# Substitutions in a nanobody against a polyketide cyclase/dehydrase

The target is a polyketide cyclase/dehydrase from Oscillospiraceae.

Target sequence: MKRERISQMAAVLHAPVEQVWNVVTDNTDWSWRSDLCAIKEKPDGVTFIEYPKKGSETVFRIVKKDPYRLYAFHMEHAMFTGEWTGEFSKAPSGGTCIVFTERLRIRNPVIWLLSFALMDLHGMQERYFHDLRVKLGEKSDEEA

Starting nanobody, numbered sequentially along the chain: EVQLVESGGGLVQAGGSLRLSCVASGITIKDDVLAWYRQPPGNERDWVATILYDKTGYADSVKGRFTVSRDNAKNTLYLQMNSLEPEDTATYYCWDYEPKIWGQGTLVTVSS

Predicted complex (target, then binder):
């Protein structure tokens, strides 16, 4: 795959897997996402759109939704296409292990080269995980 | 042909209230993601509030003071602004994400 960026991040959360899953998959409550203005679900039941505070919207199409275990979708954006997968499992401590993987294909070769300097994919995932921990009432890894 | 027209801006004392309106024509807004943005003098447009059906979101700087709403029968988006502060001084714009159109803006000036 030409012009591809891959970012994977994992975390252990204290909340049970059902609660973590419900927060991550609930497109009707985006208030915990610090990067978003809104999420709109389409009538087809598998497509939703994220409208960010800055930049262009991303269209998501759900390709797998296996409750409490695997959530996956295709992403379409003006600058890229891609896939996202979220793996959920019970942690030994009784909480939840999550592993989120994002694979982006940048549409323009020039933008692809610049994206290594200008797009902080790991930082975007860190922001997501921070927002998720706050929603769940948990401390960040740095505080723990 | 497709237009968003803001009104209701003006000069108000700090602590006061204003209600902005945004009337849409040429489109029906009931299923659209709608927002208010504001542009303080000499600055870029900043997000203020968003509404989709019964779901709303607000910038931290306006939470608890501003309320976004709409009247689908009148094809109109509203912004109720309470407890206004001088830092709220800006031109306020409505935005419809679907056709990606802005209104012309309405100026709000909050004096101390």
């Amino acid at each position: 795959m030409k012009r591809e960026r891959i970012s994977q991040m994992a975390a252990v959360l204290h909340a049970p897997v059902e609660q973590v899953w419900n927060v991550v998959t609930d497109n009707t409550d985006w208030s915990w996402r610090s990067d978003l203005c809104a999420i709109k679900e389409k009538p087809d039941g598998v497509t939703f759109i994220e409208y960010p505070k800055k930049g262009s919207e991303t269209v998501f199409r759900i390709v797998k939704k296996d409750p409490y275990r695997l959530y996956a979708f295709h992403m379409e954006h003006a600058m890229f296409t891609g896939e996202w997968t979220g793996e959920f499992s019970k942690a030994p401590s009784g909480g939840t292990c999550i592993v989120f993987t994002e694979r982006l294909r940048i549409r323009n070769p020039v933008i692809w080269l610049l994206s290594f300097a200008l797009m902080d994919l790991h930082g975007m995932q860190e922001r997501y995980f921070h927002d998720l921990r706050v929603k769940l009432g948990e401390k960040s890894d740095e505080e723990a | 042909e497709v237009q968003l027209v803001e009104s209701g801006g003006g000069l108000v004392q700090a602590g006061g209230s204003l209600r902005l309106s945004c009337v849409a024509s040429g489109i029906t807004i009931k299923d659209d993601v709608l927002a208010w943005y504001r542009q303080p003098p000499g600055n870029e447009r900043d997000w203020v509030a968003t509404i989709l059906y019964d779901k709303t979101g607000y910038a931290d700087s306006v939470k608890g003071r501003f309320t976004v709403s709409r009247d689908n029968a009148k094809n109109t988006l509203y912004l109720q602004m309470n407890s206004l502060e001088p830092e709220d001084t800006a031109t306020y714009y409505c935005w419809d994400y679907e056709p990606k159109i802005w209104g012309q803006g309405t100026l709000v000036t909050v004096s101390s």

All structures and binding effects described here are computed predictions, not experimental measurements.

## Trial 1: L52R/Y97Q/K100N

The predicted effect of L52R/Y97Q/K100N is strongly negative. In the parent sequence, here the starting nanobody, Leu52 rests against the target's Trp30 and Lys40, Tyr97 lies against target Tyr51, and Lys100 forms a salt bridge with target Glu57. The variant cannot be placed reliably on the target, and the loss cannot be assigned to any one substitution.

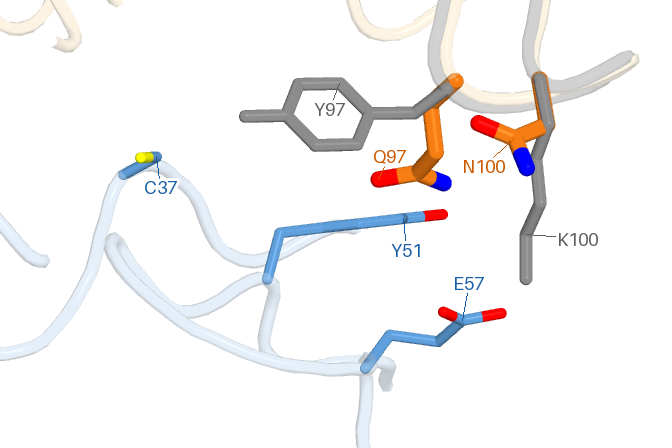
Y97Q and K100N laid onto the parent's pose near target Cys37, Tyr51 and Glu57, with old side chains gray, new ones orange and target residues blue. Each close-up shows one of several predicted models, with close polar atoms joined by dashes; the discussion ignores those that don't recur across predictions.

## Trial 2: D31W/T50M/K100M

D31W/T50M/K100M also has a strongly negative predicted effect, so the parent sequence stays. Binder Asp31 makes a backbone hydrogen bond to target Lys40, and binder Thr50 sits against target Cys37. Larger side chains may crowd these sites, while methionine at 100 cannot form a salt bridge. With no dependable pose, these explanations remain guesses.

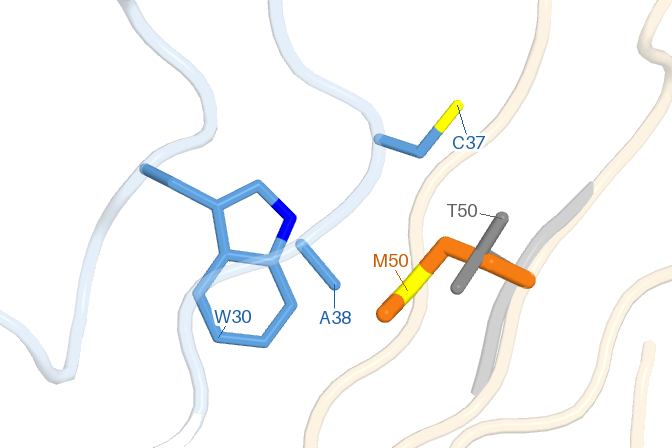
T50M overlaid on the parent's pose, beside target Trp30, Cys37 and Ala38.

## Trial 3: K55R/Y97F/E98Q

For K55R/Y97F/E98Q the predicted effect is strongly positive, and the variant becomes the parent sequence. In CDR2, Arg55 keeps lysine's contact with target Trp30 and also reaches target Thr28. In CDR3, Phe97 stays against target Tyr51 and adds target Cys37. Gln98, however, gives up glutamate's salt bridge to target Lys40 and hydrogen bond to target Tyr51.

The broader packing may outweigh those losses, as arginine's flat guanidinium group generally suits aromatic neighbours. Still, a successful combination does not show that each substitution helps.

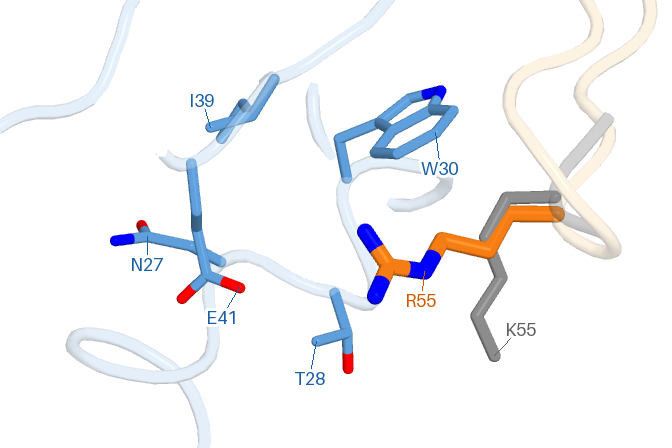
K55R among target Asn27, Thr28, Trp30, Ile39 and Glu41.

## Trial 4: V33Y

V33Y produces a large negative predicted effect and is dropped. Val33, in CDR1, nestles against the target's Ala38, Lys40 and Tyr51, all on strands. Tyrosine leaves the nanobody without a credible pose, suggesting that this space cannot take an aromatic ring.

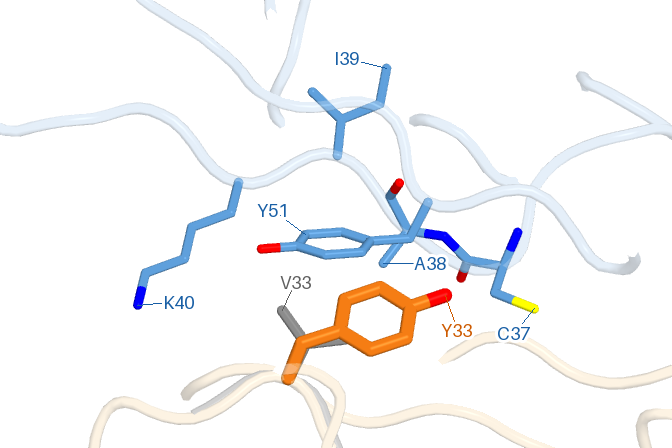
V33Y superimposed on the parent's pose, near target Ala38, Lys40 and Tyr51.

## Trial 5: V33L

With V33L, the predicted effect is again strongly negative, and valine stays. Leucine is hydrophobic too, yet the fit against target Ala38, Lys40 and Tyr51 gives way to an uncertain placement. It is longer than valine and branches farther from the backbone, so size and shape probably matter here.

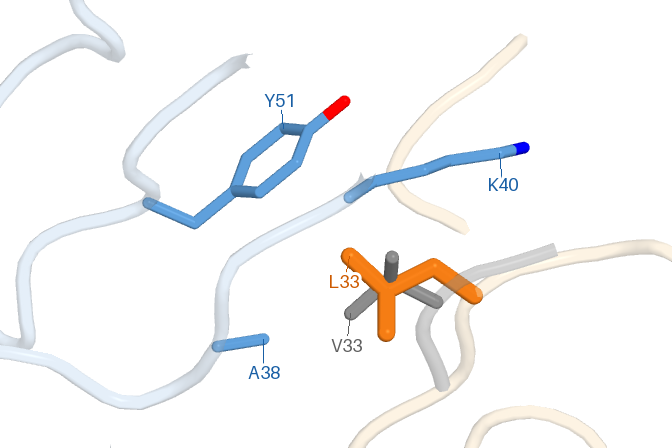
V33L beside target Ala38, Lys40 and Tyr51.

## Trial 6: T50E

The predicted effect of T50E is roughly neutral, and the parent sequence is retained. Whereas binder Thr50 touches target Cys37, Glu50 appears in a different pose. There it packs against and hydrogen-bonds to target His74 and forms a salt bridge with target Arg105, but lies near the like charge of target Glu83. Similar outcomes can thus conceal quite different modelled interfaces.

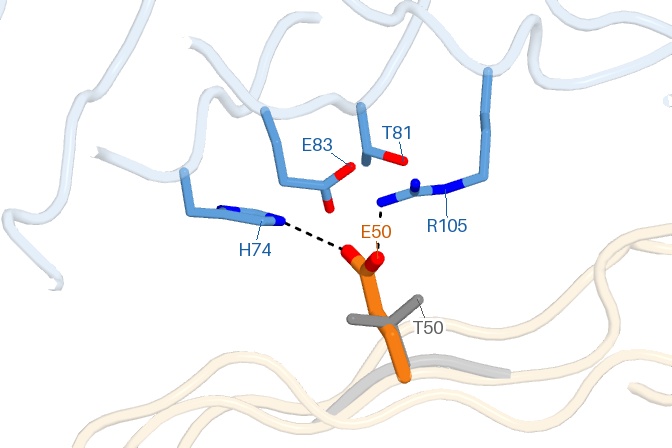
T50E with the old binder laid onto the new pose, near target His74, Thr81, Glu83 and Arg105.

## Trial 7: L52I/F97V/K100R

Together, L52I/F97V/K100R have a strongly negative predicted effect and are discarded. Binder Ile52 keeps target Lys40 but loses target Trp30, and binder Val97 keeps target Tyr51 but loses target Cys37. Since binder Arg100 preserves the salt bridge to target Glu57, the thinner packing is the likelier cause.

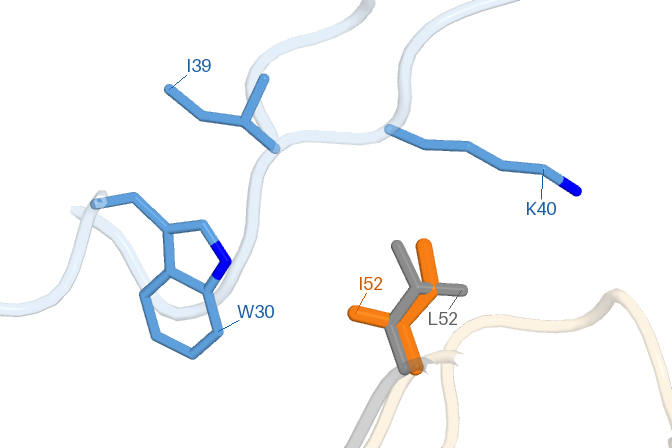
L52I next to target Trp30, Ile39 and Lys40.

## Trial 8: F97D

F97D has a positive predicted effect and joins the parent sequence. Binder Phe97 lies against target Cys37 and Tyr51. Aspartate gives up the cysteine, but still packs against the tyrosine, hydrogen-bonds to it and forms a salt bridge with target Lys40. Nearby, binder Trp95 now meets target Tyr51, and binder Gln98 hydrogen-bonds to target Lys40.

This substitution comes alone, so it earns the credit. A short carboxylate seems to suit a site that offers both a lysine's charge and a tyrosine's hydroxyl.

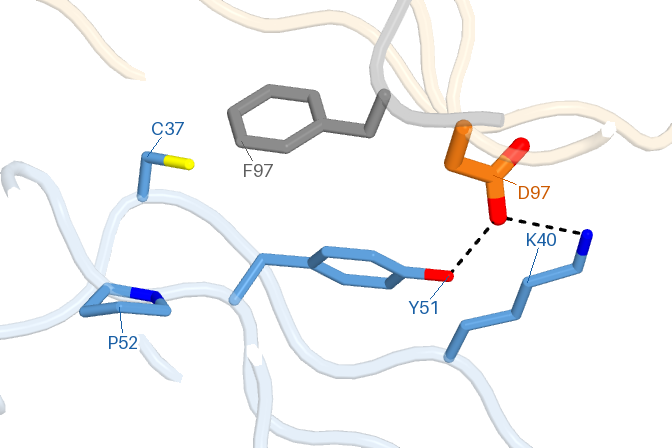
F97D with target Cys37, Lys40, Tyr51 and Pro52.

## Trial 9: L52Y/W95L/K100R

The predicted effect of L52Y/W95L/K100R is strongly negative, leaving the parent sequence unchanged. No trustworthy pose emerges. Tyrosine may be too bulky for leucine's place against target Trp30 and Lys40, and leucine at 95 offers target Tyr51 less surface than tryptophan does. Arginine at 100 retains the charge that pairs with target Glu57, but its own effect is not isolated.

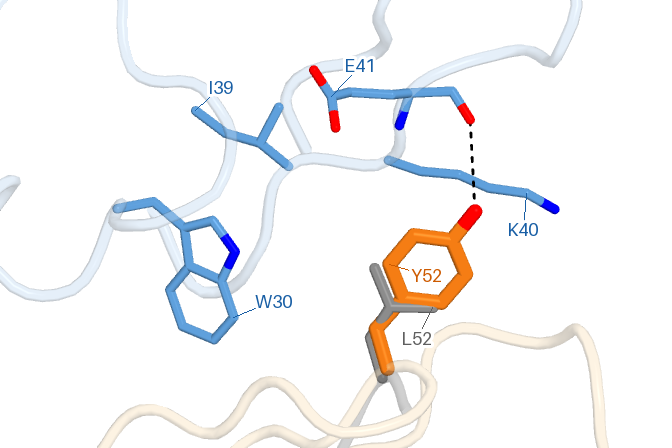
L52Y near target Trp30, Ile39, Lys40 and Glu41.

## Trial 10: L52Y/R55G/K100L

L52Y/R55G/K100L is rejected, with a large negative predicted effect. It alters binder Leu52 and Arg55, which both lean on target Trp30, and removes the charge facing target Glu57. Glycine also leaves no side chain to reach target Thr28. The modelled placement is too uncertain to say which loss matters most.

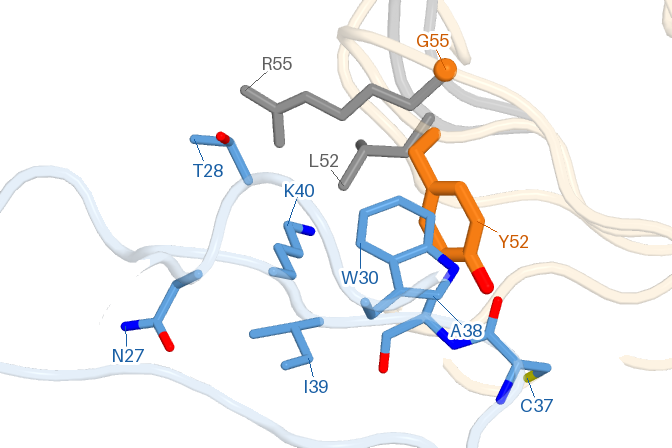
L52Y and R55G laid onto the parent's pose, around target Thr28, Trp30 and Lys40.

## Trial 11: L52S

On its own, L52S gives a strongly negative predicted effect and is not kept. Serine only grazes target Trp30, where leucine packs against both that residue and target Lys40. Binder Asp31 also loses its backbone hydrogen bond to target Lys40, and binder Val33 loses target Tyr51. A new hydrogen bond from binder Arg55 to the backbone of target Thr28 does not compensate. Leucine's nonpolar bulk appears to help seat the neighbouring loop as well.

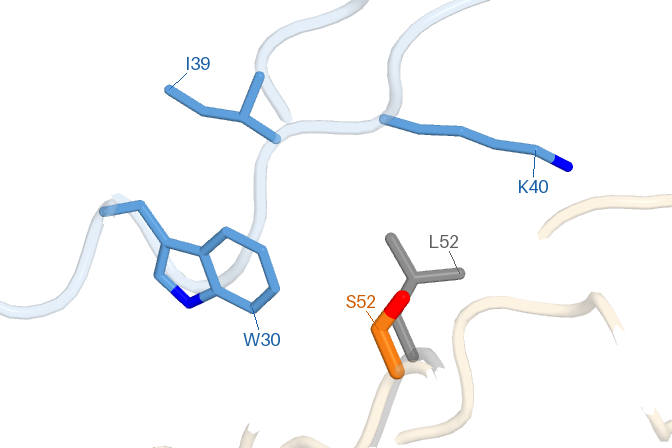
L52S facing target Trp30, Ile39 and Lys40.

## Trial 12: L52I/D97G

For L52I/D97G the predicted effect is strongly negative, and the parent sequence stands. Binder Ile52 again holds target Lys40 but misses target Trp30. Binder Gly97 loses aspartate's salt bridge and hydrogen bond and scarcely reaches target Tyr51. The pose shifts, and binder Gln98 no longer hydrogen-bonds to target Lys40. Either substitution, or both, could be responsible.

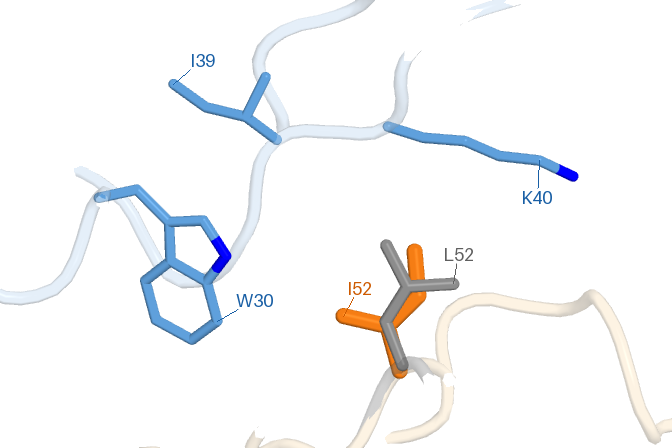
L52I alongside target Trp30, Ile39 and Lys40.

## Trial 13: V33A

V33A is about neutral in its predicted effect, so valine remains. Alanine only brushes target Ala38 and Lys40 and no longer meets target Tyr51, yet this costs little. Set beside the leucine and tyrosine variants, the result suggests that avoiding excess bulk at binder position 33 matters more than filling the space.

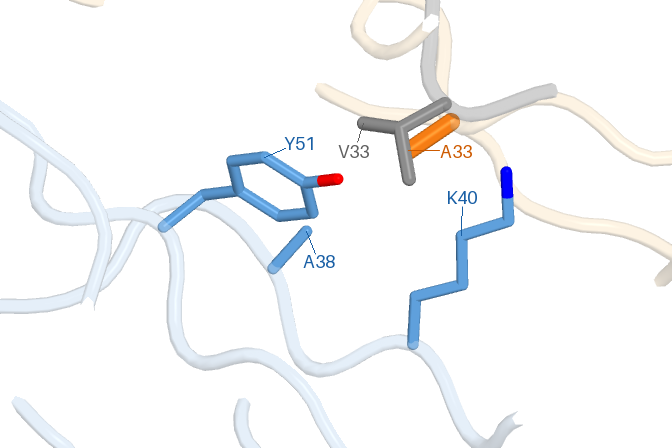
V33A opposite target Ala38, Lys40 and Tyr51.

## Trial 14: L52H/R55T

A strongly negative predicted effect follows from L52H/R55T, which is set aside. Binder His52 touches target Lys40 but loses target Trp30, while the shorter Thr55 keeps target Trp30 but loses target Thr28. The backbone hydrogen bond from binder Asp31 also disappears, as it does with L52S. A polar residue may be a poor stand-in for leucine, though threonine could share the blame.

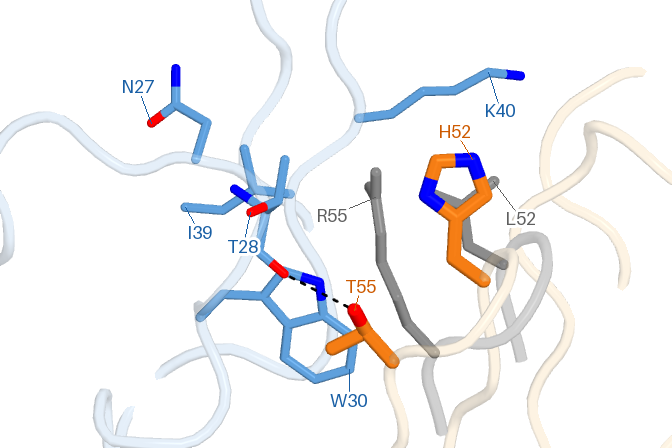
R55T and L52H among target Asn27, Thr28, Trp30, Ile39 and Lys40.

## Trial 15: D32N/L52P

The predicted effect of D32N/L52P is strongly negative, and neither substitution is adopted. Binder Asp32 has only a glancing contact with target Lys40, so replacing Leu52 is the more plausible cause. Proline lacks leucine's reach toward target Trp30 and constrains the backbone, but there is no reliable pose to check this against.

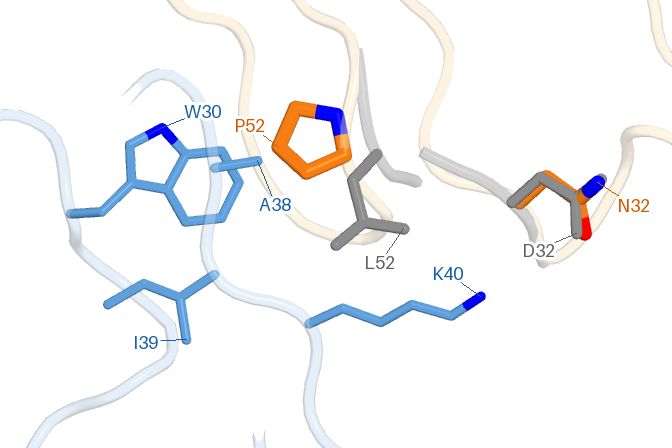
L52P and D32N overlaid on the parent's pose, near target Trp30, Ala38, Ile39 and Lys40.

## Trial 16: Q98E/K100D

With Q98E/K100D the predicted effect is positive, and both substitutions enter the parent sequence. Binder Gln98 offers target Lys40 a hydrogen bond, whereas the restored glutamate forms salt bridges with target Lys40 and Lys42. Binder Asp100 gives up lysine's salt bridge to target Glu57 and finds no lasting partner.

A more acidic CDR3 plausibly complements these target lysines, although the substitutions' separate shares are unknown. The pairing with target Glu57 appears dispensable in this setting.

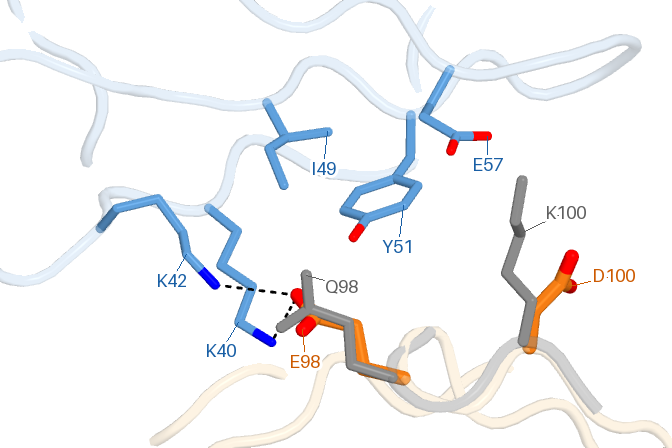
Q98E and K100D with target Lys40, Lys42, Ile49, Tyr51 and Glu57.

## Trial 17: D97M

D97M has a negative predicted effect, so aspartate stays. Methionine lies against target Cys37 and Tyr51, much as phenylalanine does, but forfeits the salt bridge to target Lys40 and the hydrogen bond to target Tyr51. Binder Trp95 loses that tyrosine too, and binder Glu98 gains packing against target Lys40 while losing its bridge to target Lys42. Nonpolar contact again seems worth less here than aspartate's polar interactions.

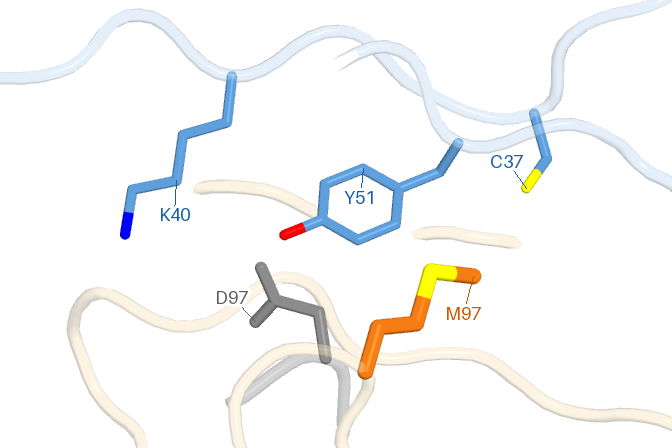
D97M beside target Cys37, Lys40 and Tyr51.

## Trial 18: V33Y

In the current parent sequence, V33Y once more has a strongly negative predicted effect and is dropped. Valine's fit against target Ala38, Lys40 and Tyr51 gives way to an unresolved placement. The changes in CDR3 apparently make no room for a ring at this position.

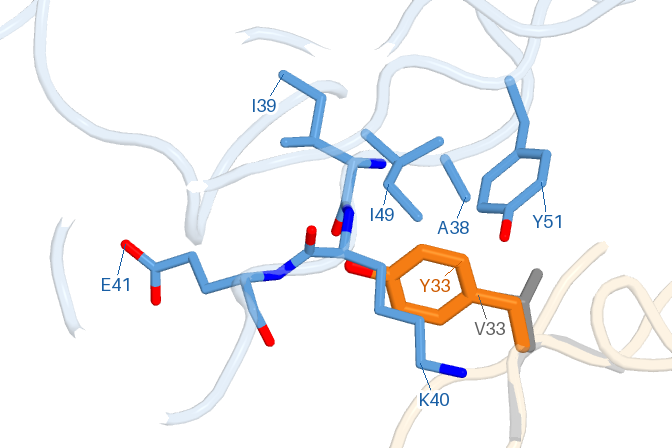
V33Y laid onto the parent's pose, near target Ala38, Lys40, Ile49 and Tyr51.

## The resulting design

The best design overall comes from trial 16: EVQLVESGGGLVQAGGSLRLSCVASGITIKDDVLAWYRQPPGNERDWVATILYDRTGYADSVKGRFTVSRDNAKNTLYLQMNSLEPEDTATYYCWDDEPDIWGQGTLVTVSS

It carries K55R/Y97D/K100D relative to the start, with position 98 back at glutamate. The combined predicted effect is strongly positive, and the interface is modelled with confidence.

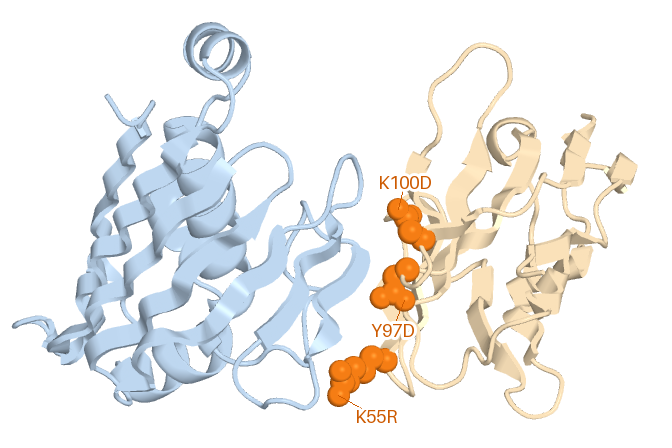
The whole final complex, with the target pale blue, the binder pale orange and side chains that differ from the start as orange spheres.

## What this target wants from a binder

The predictions favor acidic CDR3 residues facing the target's lysines. Binder Asp97 engages target Lys40 and Tyr51 and outperforms phenylalanine and methionine in direct comparisons. Binder Glu98 pairs with target Lys40 and Lys42, while binder Trp95 adds aromatic packing against target Tyr51. Binder position 100 need not stay positively charged.

In CDR2, they favor Leu52 against target Trp30 and Lys40, with the long Arg55 spanning target Thr28 and Trp30. Every variant that replaces Leu52 fares far worse, although only serine is tested alone. Binder Thr50 packs against target Cys37 and hydrogen-bonds to its backbone.

The binder's framework also takes part, though no trial probes it: Tyr37 hydrogen-bonds to the backbone of target Lys53, Glu44 pairs with target Lys54, and Trp47 rests against target Cys37 and Lys53.

Finally, the predictions favor a small residue, valine or alanine, at binder position 33. They argue against adding bulk there, giving up leucine's contact with target Trp30, or trading the carboxylate at binder position 97 for nonpolar packing.